A binder for this site on the pentapeptide repeat protein from Microseira wollei has to match a chemically mixed surface made of loops. Exposed aliphatic side chains and a methionine lie among aspartates, lysines and arginines, so covering the greasy parts also means accommodating charges of both signs. The starting design is an 86-residue minibinder that meets the site with its N-terminal loop and helices 1 and 3. All structures and binding effects described here come from computation, not measurement.

Target sequence: MLNNADLRNAQLDGVKLVIADLSNADLTHASWRKAKLMGAILRDSNLSGADLSYADLSDADLRNAKLVGAKLVGANLSAADLSGADLSGANLEGAELSDAKL

Starting binder: SDGEFTEEEQRRRNRKLIRHLKERIKRTIERIEKKSGGKLKEVVEEEIYKLAKKALKIDDPEDDEKFINILADILSYFEEKLEELQ

Predicted structure:
Amino acid sequence: MLNNADLRNAQLDGVKLVIADLSNADLTHASWRKAKLMGAILRDSNLSGADLSYADLSDADLRNAKLVGAKLVGANLSAADLSGADLSGANLEGAELSDAKL
Amino acid sequence: SDGEFTEEEQRRRNRKLIRHLKERIKRTIERIEKKSGGKLKEVVEEEIYKLAKKALKIDDPEDDEKFINILADILSYFEEKLEELQ
């Protein structure tokens, strides 16, 4: 259970947290490059400044997540729920957004 | 929001993820077949291919979350093999 976790600046490249509960977590400036986060619950989390480049966030619950300035280059966000998410300044170059809810 | 799903919402979400993971496994195997020139058996372990075929036929698993993790592991294996063919 990682809900409400404080993982600021964490180095989590390549980790596998499929369907993990990360709701309300503080993940600011964490590095998640190539992480496997399929179906992860990231609702109300703070991912501002995080590096999620090439992460697999398919089917993730990102409702109301803060993604201000996040790097999402090449990330897989297919079927993710981004309703209410703050993507101000996020880099989505090459991201896969098929069936994502915005 | 309290950050919790109802049991019904979680079941629906899990079944959707299962469907999507199965679709991706199928597509990834097809891409390996194409990129290897039809030489799937030279790229992938036979026992893992058999496991994938069995998993793809399961429609009502006893434990959705355990099954999701099995499918994610299967998908990761085939994605790694596809990447090796670049």

The first variant carries Ser76Thr in binder helix 3, where the serine grazes target Lys36. The swap is predicted to improve binding. Threonine lightly touches both Lys36 and Met38 of the target, so its extra methyl group probably adds a little nonpolar contact. This design becomes the running best.

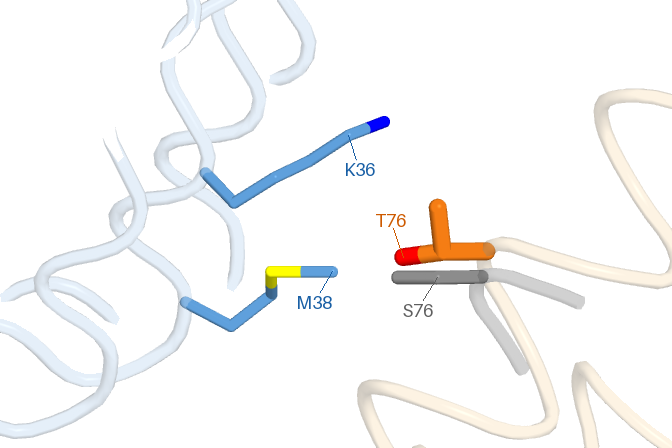
Ser76Thr beside target Lys36 and Met38, with the old side chain gray, the new one orange and target residues blue. Dashes in these pictures mark polar contacts in a single prediction; a bond that most other predictions lack is treated as absent in the text.

Arg24Gln and Asp73Ser come together. In binder helix 1, Arg24 forms a salt bridge with target Asp56 and a hydrogen bond to target Ser58, while Asp73 in helix 3 pairs with target Lys16. The variant is predicted to be very damaging, and no reliable bound arrangement emerges. Removing an ion pair from each helix is a plausible cause, though the two losses cannot be weighed separately.

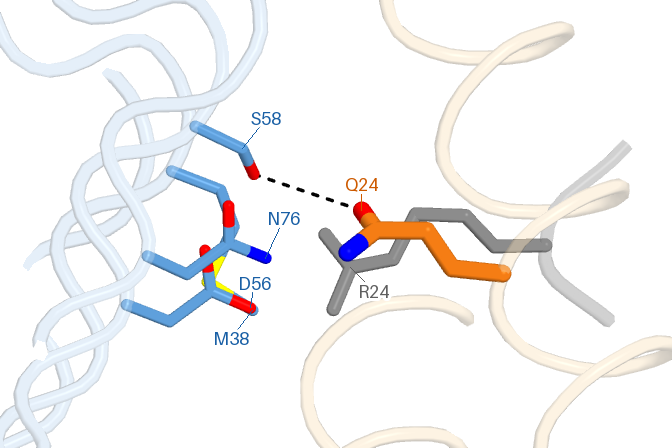
Arg24Gln with target Met38, Asp56, Ser58 and Asn76.

Glu9Gln and Leu17Asn both alter helix 1. The glutamate lies between an attractive Arg63 and a repulsive Asp61 on the target, and the leucine rests against target Met38 and Asp59. Together the swaps are predicted to destabilize the complex severely, leaving its geometry uncertain. Asparagine is a poor substitute for leucine beside a methionine, and glutamine gives up a salt bridge, so either could be responsible.

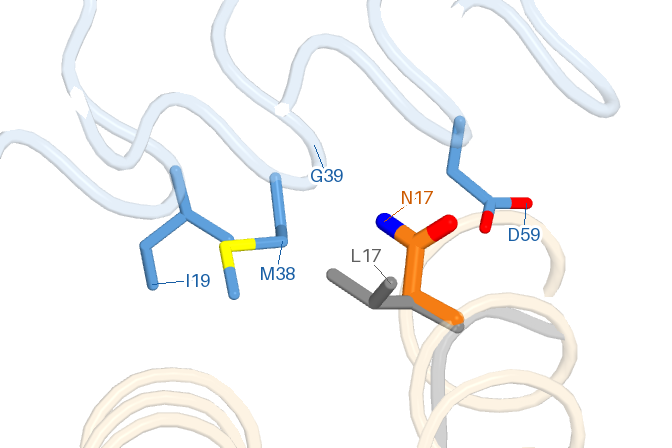
Leu17Asn, laid onto the earlier design's pose, with target Ile19, Met38, Gly39 and Asp59.

Ala72Leu enlarges a helix 3 residue that sits against target Val18. Binding is predicted to be greatly impaired, with no convincing placement of the binder. The helix probably approaches the valine too closely to admit a leucine, however suitable its hydrophobicity.

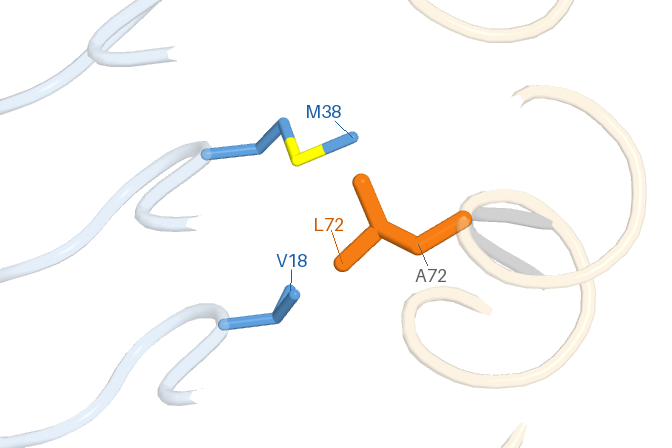
Ala72Leu, laid onto the earlier design's pose, with target Val18 and Met38.

His20Tyr replaces a helix 1 side chain that both lies against target Asp59 and hydrogen bonds to it. The prediction is a heavy loss of stability, and the binder finds no dependable pose. Tyrosine can also donate a hydrogen bond, but its hydroxyl reaches well beyond the histidine nitrogens and may overshoot the aspartate.

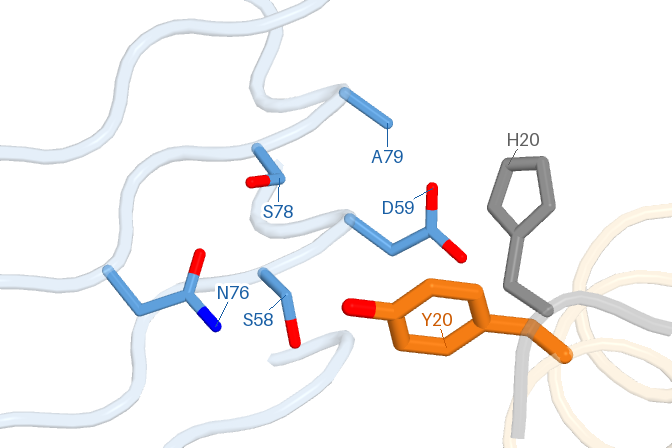
His20Tyr with target Ser58, Asp59, Asn76, Ser78 and Ala79.

Leu21Ile in helix 1 and Leu75Tyr in helix 3 change two leucines that each brush target Met38. This pair is predicted to be highly damaging. Tyr75 settles against the methionine and Ile21 loses steady contact. Binder Arg24 also switches its salt bridge from target Asp56 to Asp59, and binder Glu79 is no longer near Asp56. The larger ring may displace its surroundings, although the branched isoleucine could also contribute.

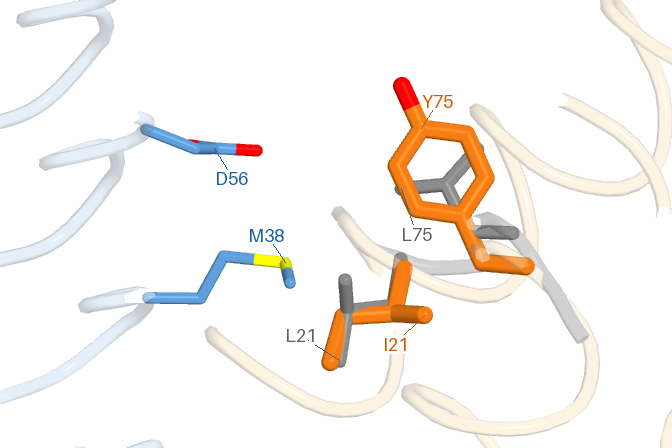
Leu75Tyr and Leu21Ile with target Met38 and Asp56.

Arg13Leu is paired with Leu75Val. From helix 1, Arg13 hydrogen bonds to the backbone of target Gly39 and Asp59, whereas Leu75 has only its marginal contact with Met38. The variant is predicted to impair binding. Val75 keeps that light touch, but Leu13 makes no lasting contact. The likelier cause is position 13, since a hydrocarbon side chain cannot donate hydrogen bonds to backbone carbonyls.

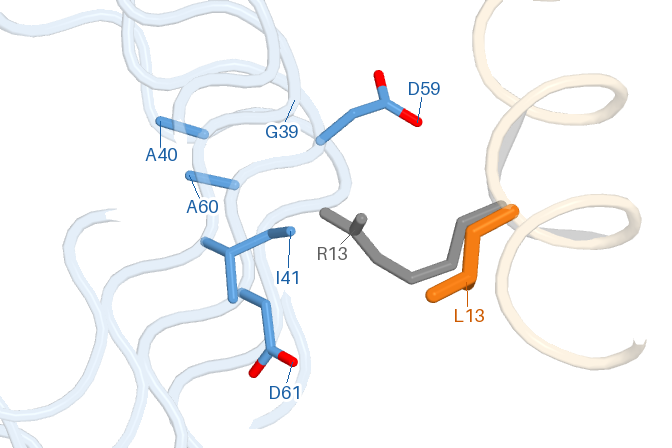
Arg13Leu with target Gly39, Ala40, Ile41, Asp59, Ala60 and Asp61.

Asp73Glu and Glu79Asp lengthen one helix 3 acid and shorten another. Asp73 pairs with target Lys16, and Glu79 pairs with target Lys36 while lying close to the like charge of Asp56. A large destabilization of the complex is predicted. Glu73 retains its bridge, but Asp79 falls out of contact. Lost reach at 79 or altered geometry at 73 might explain the result, even though both charges are conserved.

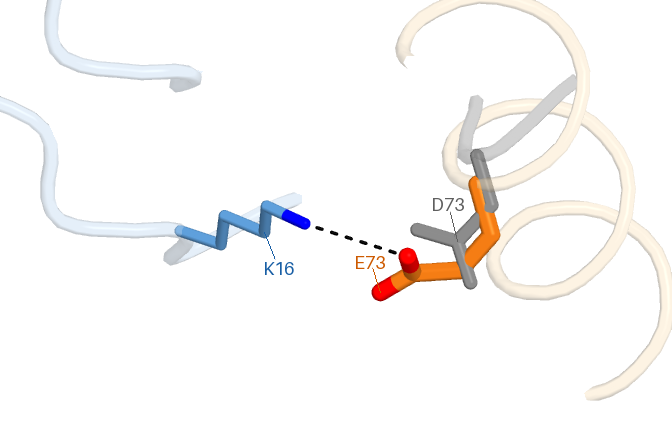
Asp73Glu with target Lys16.

Arg24Lys keeps a positive charge at the binder position facing target Asp56 and Ser58. It is predicted to impair binding severely. Lysine still makes both the salt bridge and the hydrogen bond, so the contacts do not explain the drop. Arginine's broad, planar guanidinium may hold the two partners in a way that a single amino group cannot.

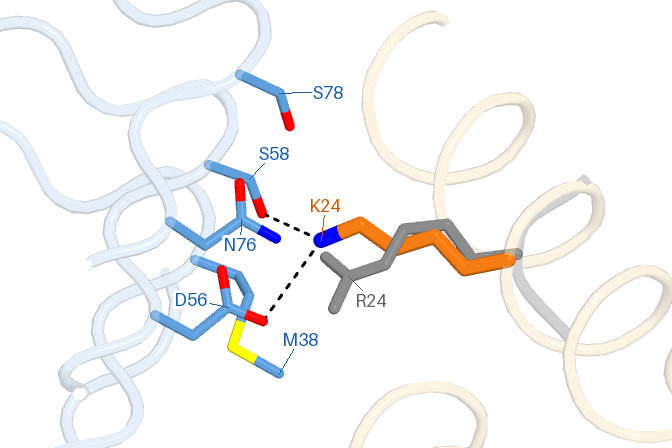
Arg24Lys with target Met38, Asp56, Ser58, Asn76 and Ser78.

Glu9Asp and Arg13Val shorten two helix 1 residues, the partner of target Arg63 and the donor to the backbone of target Gly39 and Asp59. The combination is predicted to be very damaging and yields no trustworthy model of the complex. Valine cannot supply the hydrogen bonds, and aspartate may fall short of the target's arginine.

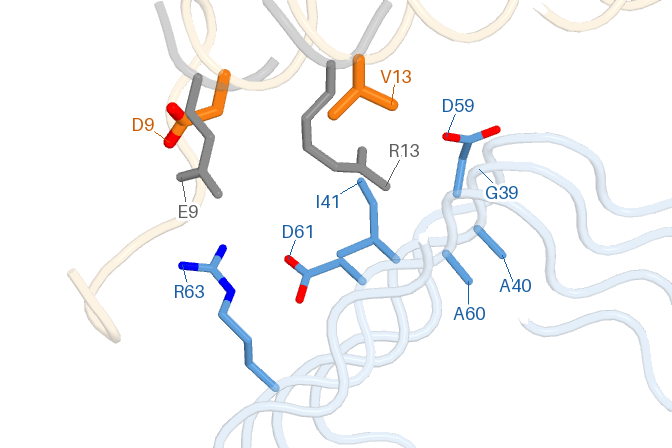
Arg13Val and Glu9Asp with target Gly39, Ile41, Asp59, Asp61 and Arg63.

Arg13Val alone tests the same backbone-binding arginine with Glu9 intact. Here the complex is predicted to be strongly destabilized, again without a well-defined pose. This swap is therefore sufficient for a large loss. Valine and leucine both lack hydrogen bond donors in their side chains, and valine's poor fit to helices may be an added cost.

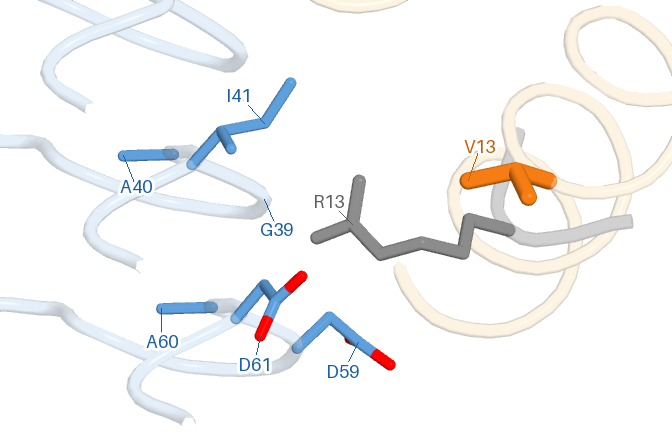
Arg13Val with target Gly39, Ala40, Ile41, Asp59, Ala60 and Asp61.

Arg13Val next appears with Glu65Asp, which shortens a helix 3 side chain lying against target Ile19. Predicted binding is far poorer, and the docking remains unresolved. Because the valine does this by itself, the variant says little about aspartate at 65.

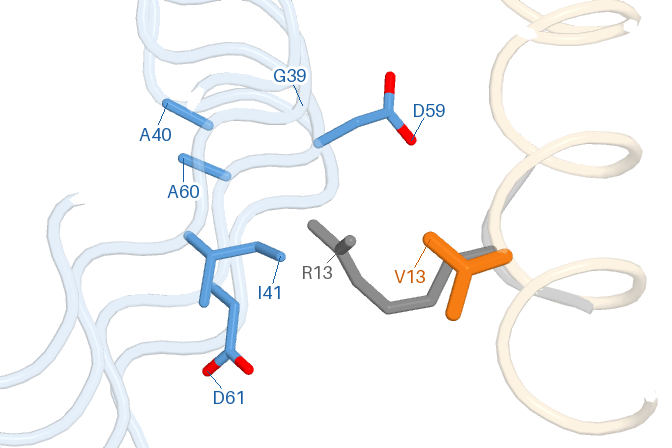
Arg13Val, laid onto the earlier design's pose, with target Gly39, Ala40, Ile41 and Asp59.

Glu65Met and Ile68Lys change the two helix 3 residues that cover target Ile19. They are predicted to be severely damaging, with no credible bound structure. Putting a charged lysine in place of isoleucine against a hydrophobic side chain is the more obvious suspect, but methionine is not tested separately.

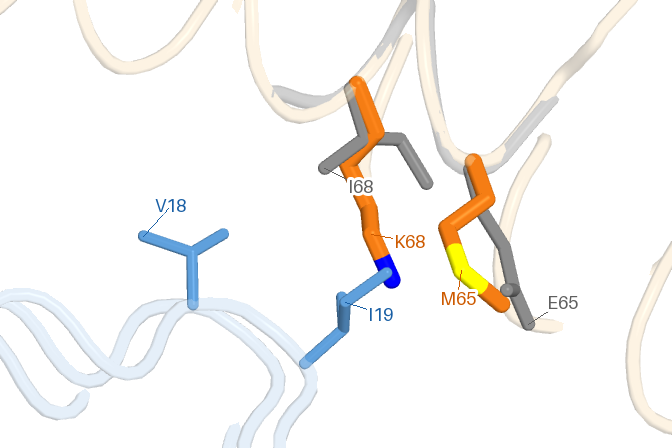
Ile68Lys and Glu65Met, laid onto the earlier design's pose, with target Val18 and Ile19.

Asp2Asn and Asn69Gln follow. Asp2, in the binder's N-terminal loop, has no steady partner, and Asn69 in helix 3 only skims target Lys16, Val18 and Ile19. The pair is predicted to stabilize the complex. Gln69 hydrogen bonds to Lys16 and the Val18 backbone and leans on Val18, while Asn2 grazes target Asp21 and Ile41. Longer reach at 69 and the removal of a negative charge near Asp21 could both help. Both swaps join Thr76 in the running best.

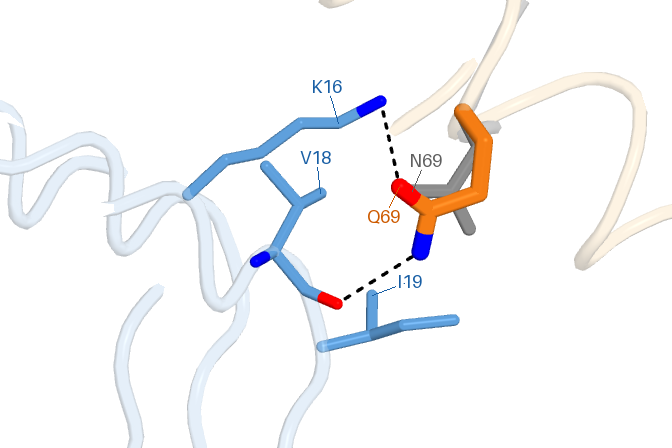
Asn69Gln with target Lys16, Val18 and Ile19.

Glu4Ser is combined with Gln69Asn, removing a loop salt bridge to target Arg43 and the glutamine that engages target Lys16 and Val18. The variant is predicted to be tolerated, with essentially no change. Ser4 hydrogen bonds to Arg43, and Asn69 returns to its faint contacts. Either Gln69 matters less than its bonds suggest or the serine offsets its loss. The running best keeps Glu4 and Gln69.

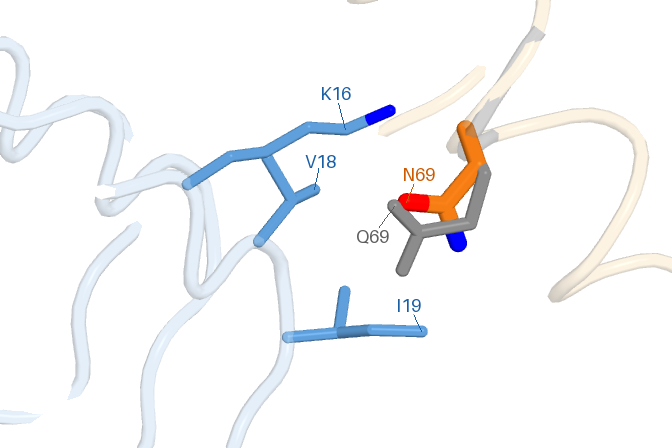
Gln69Asn with target Lys16, Val18 and Ile19.

Asn2Ser and Thr76Ser trim two light contacts, with target Asp21 and Ile41 and with target Lys36 and Met38 respectively. These swaps are predicted to destabilize the complex. Ser2 has no stable partner, and Ser76 reaches only Lys36. This agrees with the earlier benefit of threonine, though position 2 may share the cost.

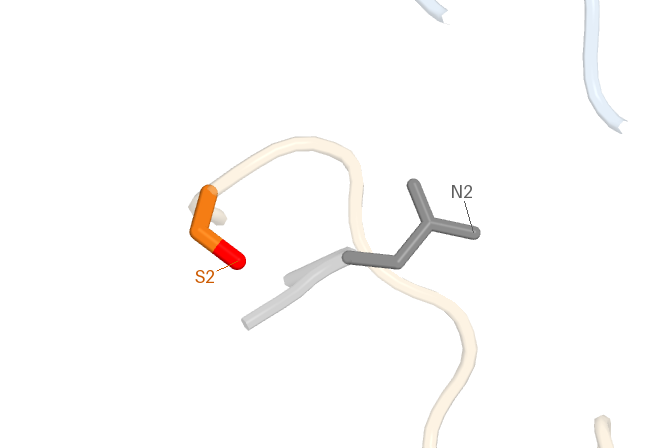
Asn2Ser, with the old binder laid onto the new pose and no target residue close enough to draw.

Arg24Glu reverses the binder's charge opposite target Asp56 and Ser58. A major impairment of binding is predicted, and no pose can be assigned with confidence. Glutamate would repel the aspartate. Taken with the lysine and glutamine variants, this suggests a preference for arginine itself.

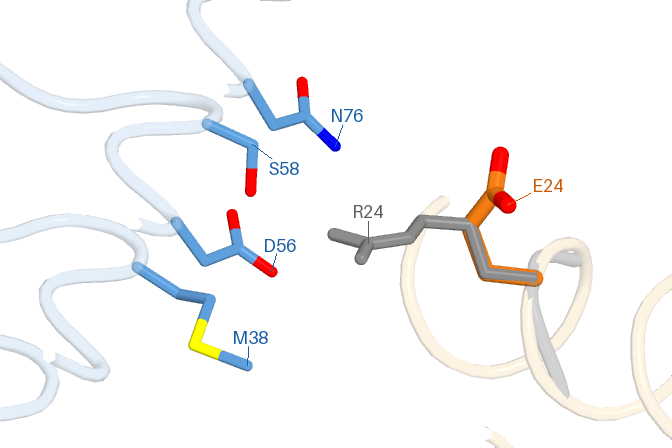
Arg24Glu, laid onto the earlier design's pose, with target Met38, Asp56, Ser58 and Asn76.

Lys16Ser changes the binder's own Lys16, which brushes target Asp59 and Ala79 from helix 1, and Asp73Tyr replaces the partner of the target's Lys16. The result is predicted to be strongly damaging. Ser16 grazes only Asp59, and Tyr73 holds no steady contact. Binder Glu9 gains a bridge to target Arg63, but binder Phe5 and Gln69 lose their packing against target Ile41 and Val18. The missing ion pair at 73 may let the binder shift, though neither swap is isolated.

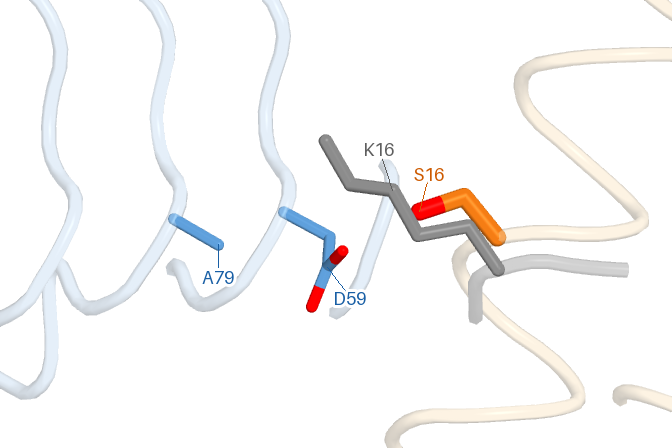
Binder Lys16Ser with target Asp59 and Ala79.

Phe5Tyr and Gln10Leu alter the N-terminal loop and helix 1. Phe5 lies against target Ile41 and Asp61, while Gln10 has no regular contact with the target. This variant is predicted to be advantageous. Tyr5 stays against Ile41 and adds a hydrogen bond to Asp61, a plausible gain where a greasy residue adjoins an acid. Leu10 remains out of contact but might support the helix, so the credit cannot be divided. Both swaps are kept.

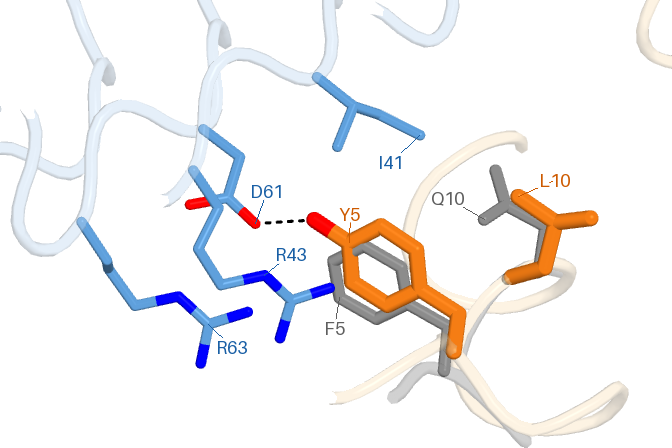
Phe5Tyr and Gln10Leu with target Ile41, Arg43, Asp61 and Arg63.

That variant is the best design overall, carrying Asp2Asn, Phe5Tyr, Gln10Leu, Asn69Gln and Ser76Thr. It is predicted to bind far better than the starting design, with a confidently modelled interface.

Final binder: SNGEYTEEELRRRNRKLIRHLKERIKRTIERIEKKSGGKLKEVVEEEIYKLAKKALKIDDPEDDEKFIQILADILTYFEEKLEELQ

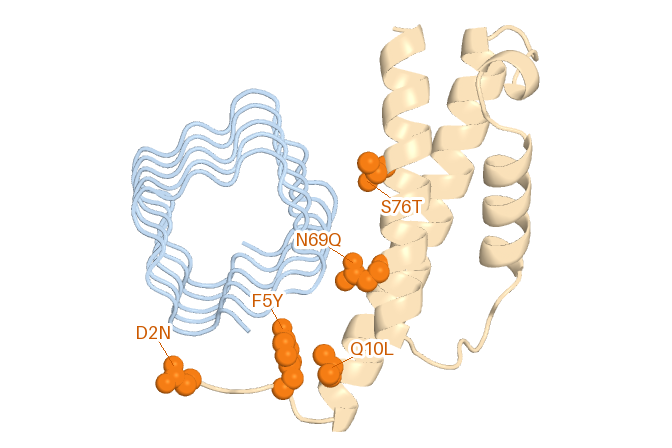
The final complex, with the target pale blue, the binder pale orange and the side chains that differ from the start as orange spheres.

The predictions favor a binder whose helix 1 presents well-placed donors: Arg13 to the target backbone at Gly39, Ala40 and Asp59, His20 to Asp59, and Arg24 to Asp56 and Ser58. Binder Leu17 covers target Met38, and in the loop Gly3 bonds through its backbone to target Arg43 while Tyr5 spans target Ile41 and Asp61. On helix 3 they favor a small Ala72 against target Val18, Glu65 and Ile68 over Ile19, Asp73 opposite Lys16, and Thr76 near Met38. Gln69 fits well, although its individual benefit is uncertain. Single swaps argue against bulk at binder position 72, tyrosine at 20, valine at 13, and lysine or glutamate at 24. Paired swaps suggest, less firmly, avoiding polar residues at 17 and 68, a large ring at 75, a neutral residue at 73 and a shorter acid at 79.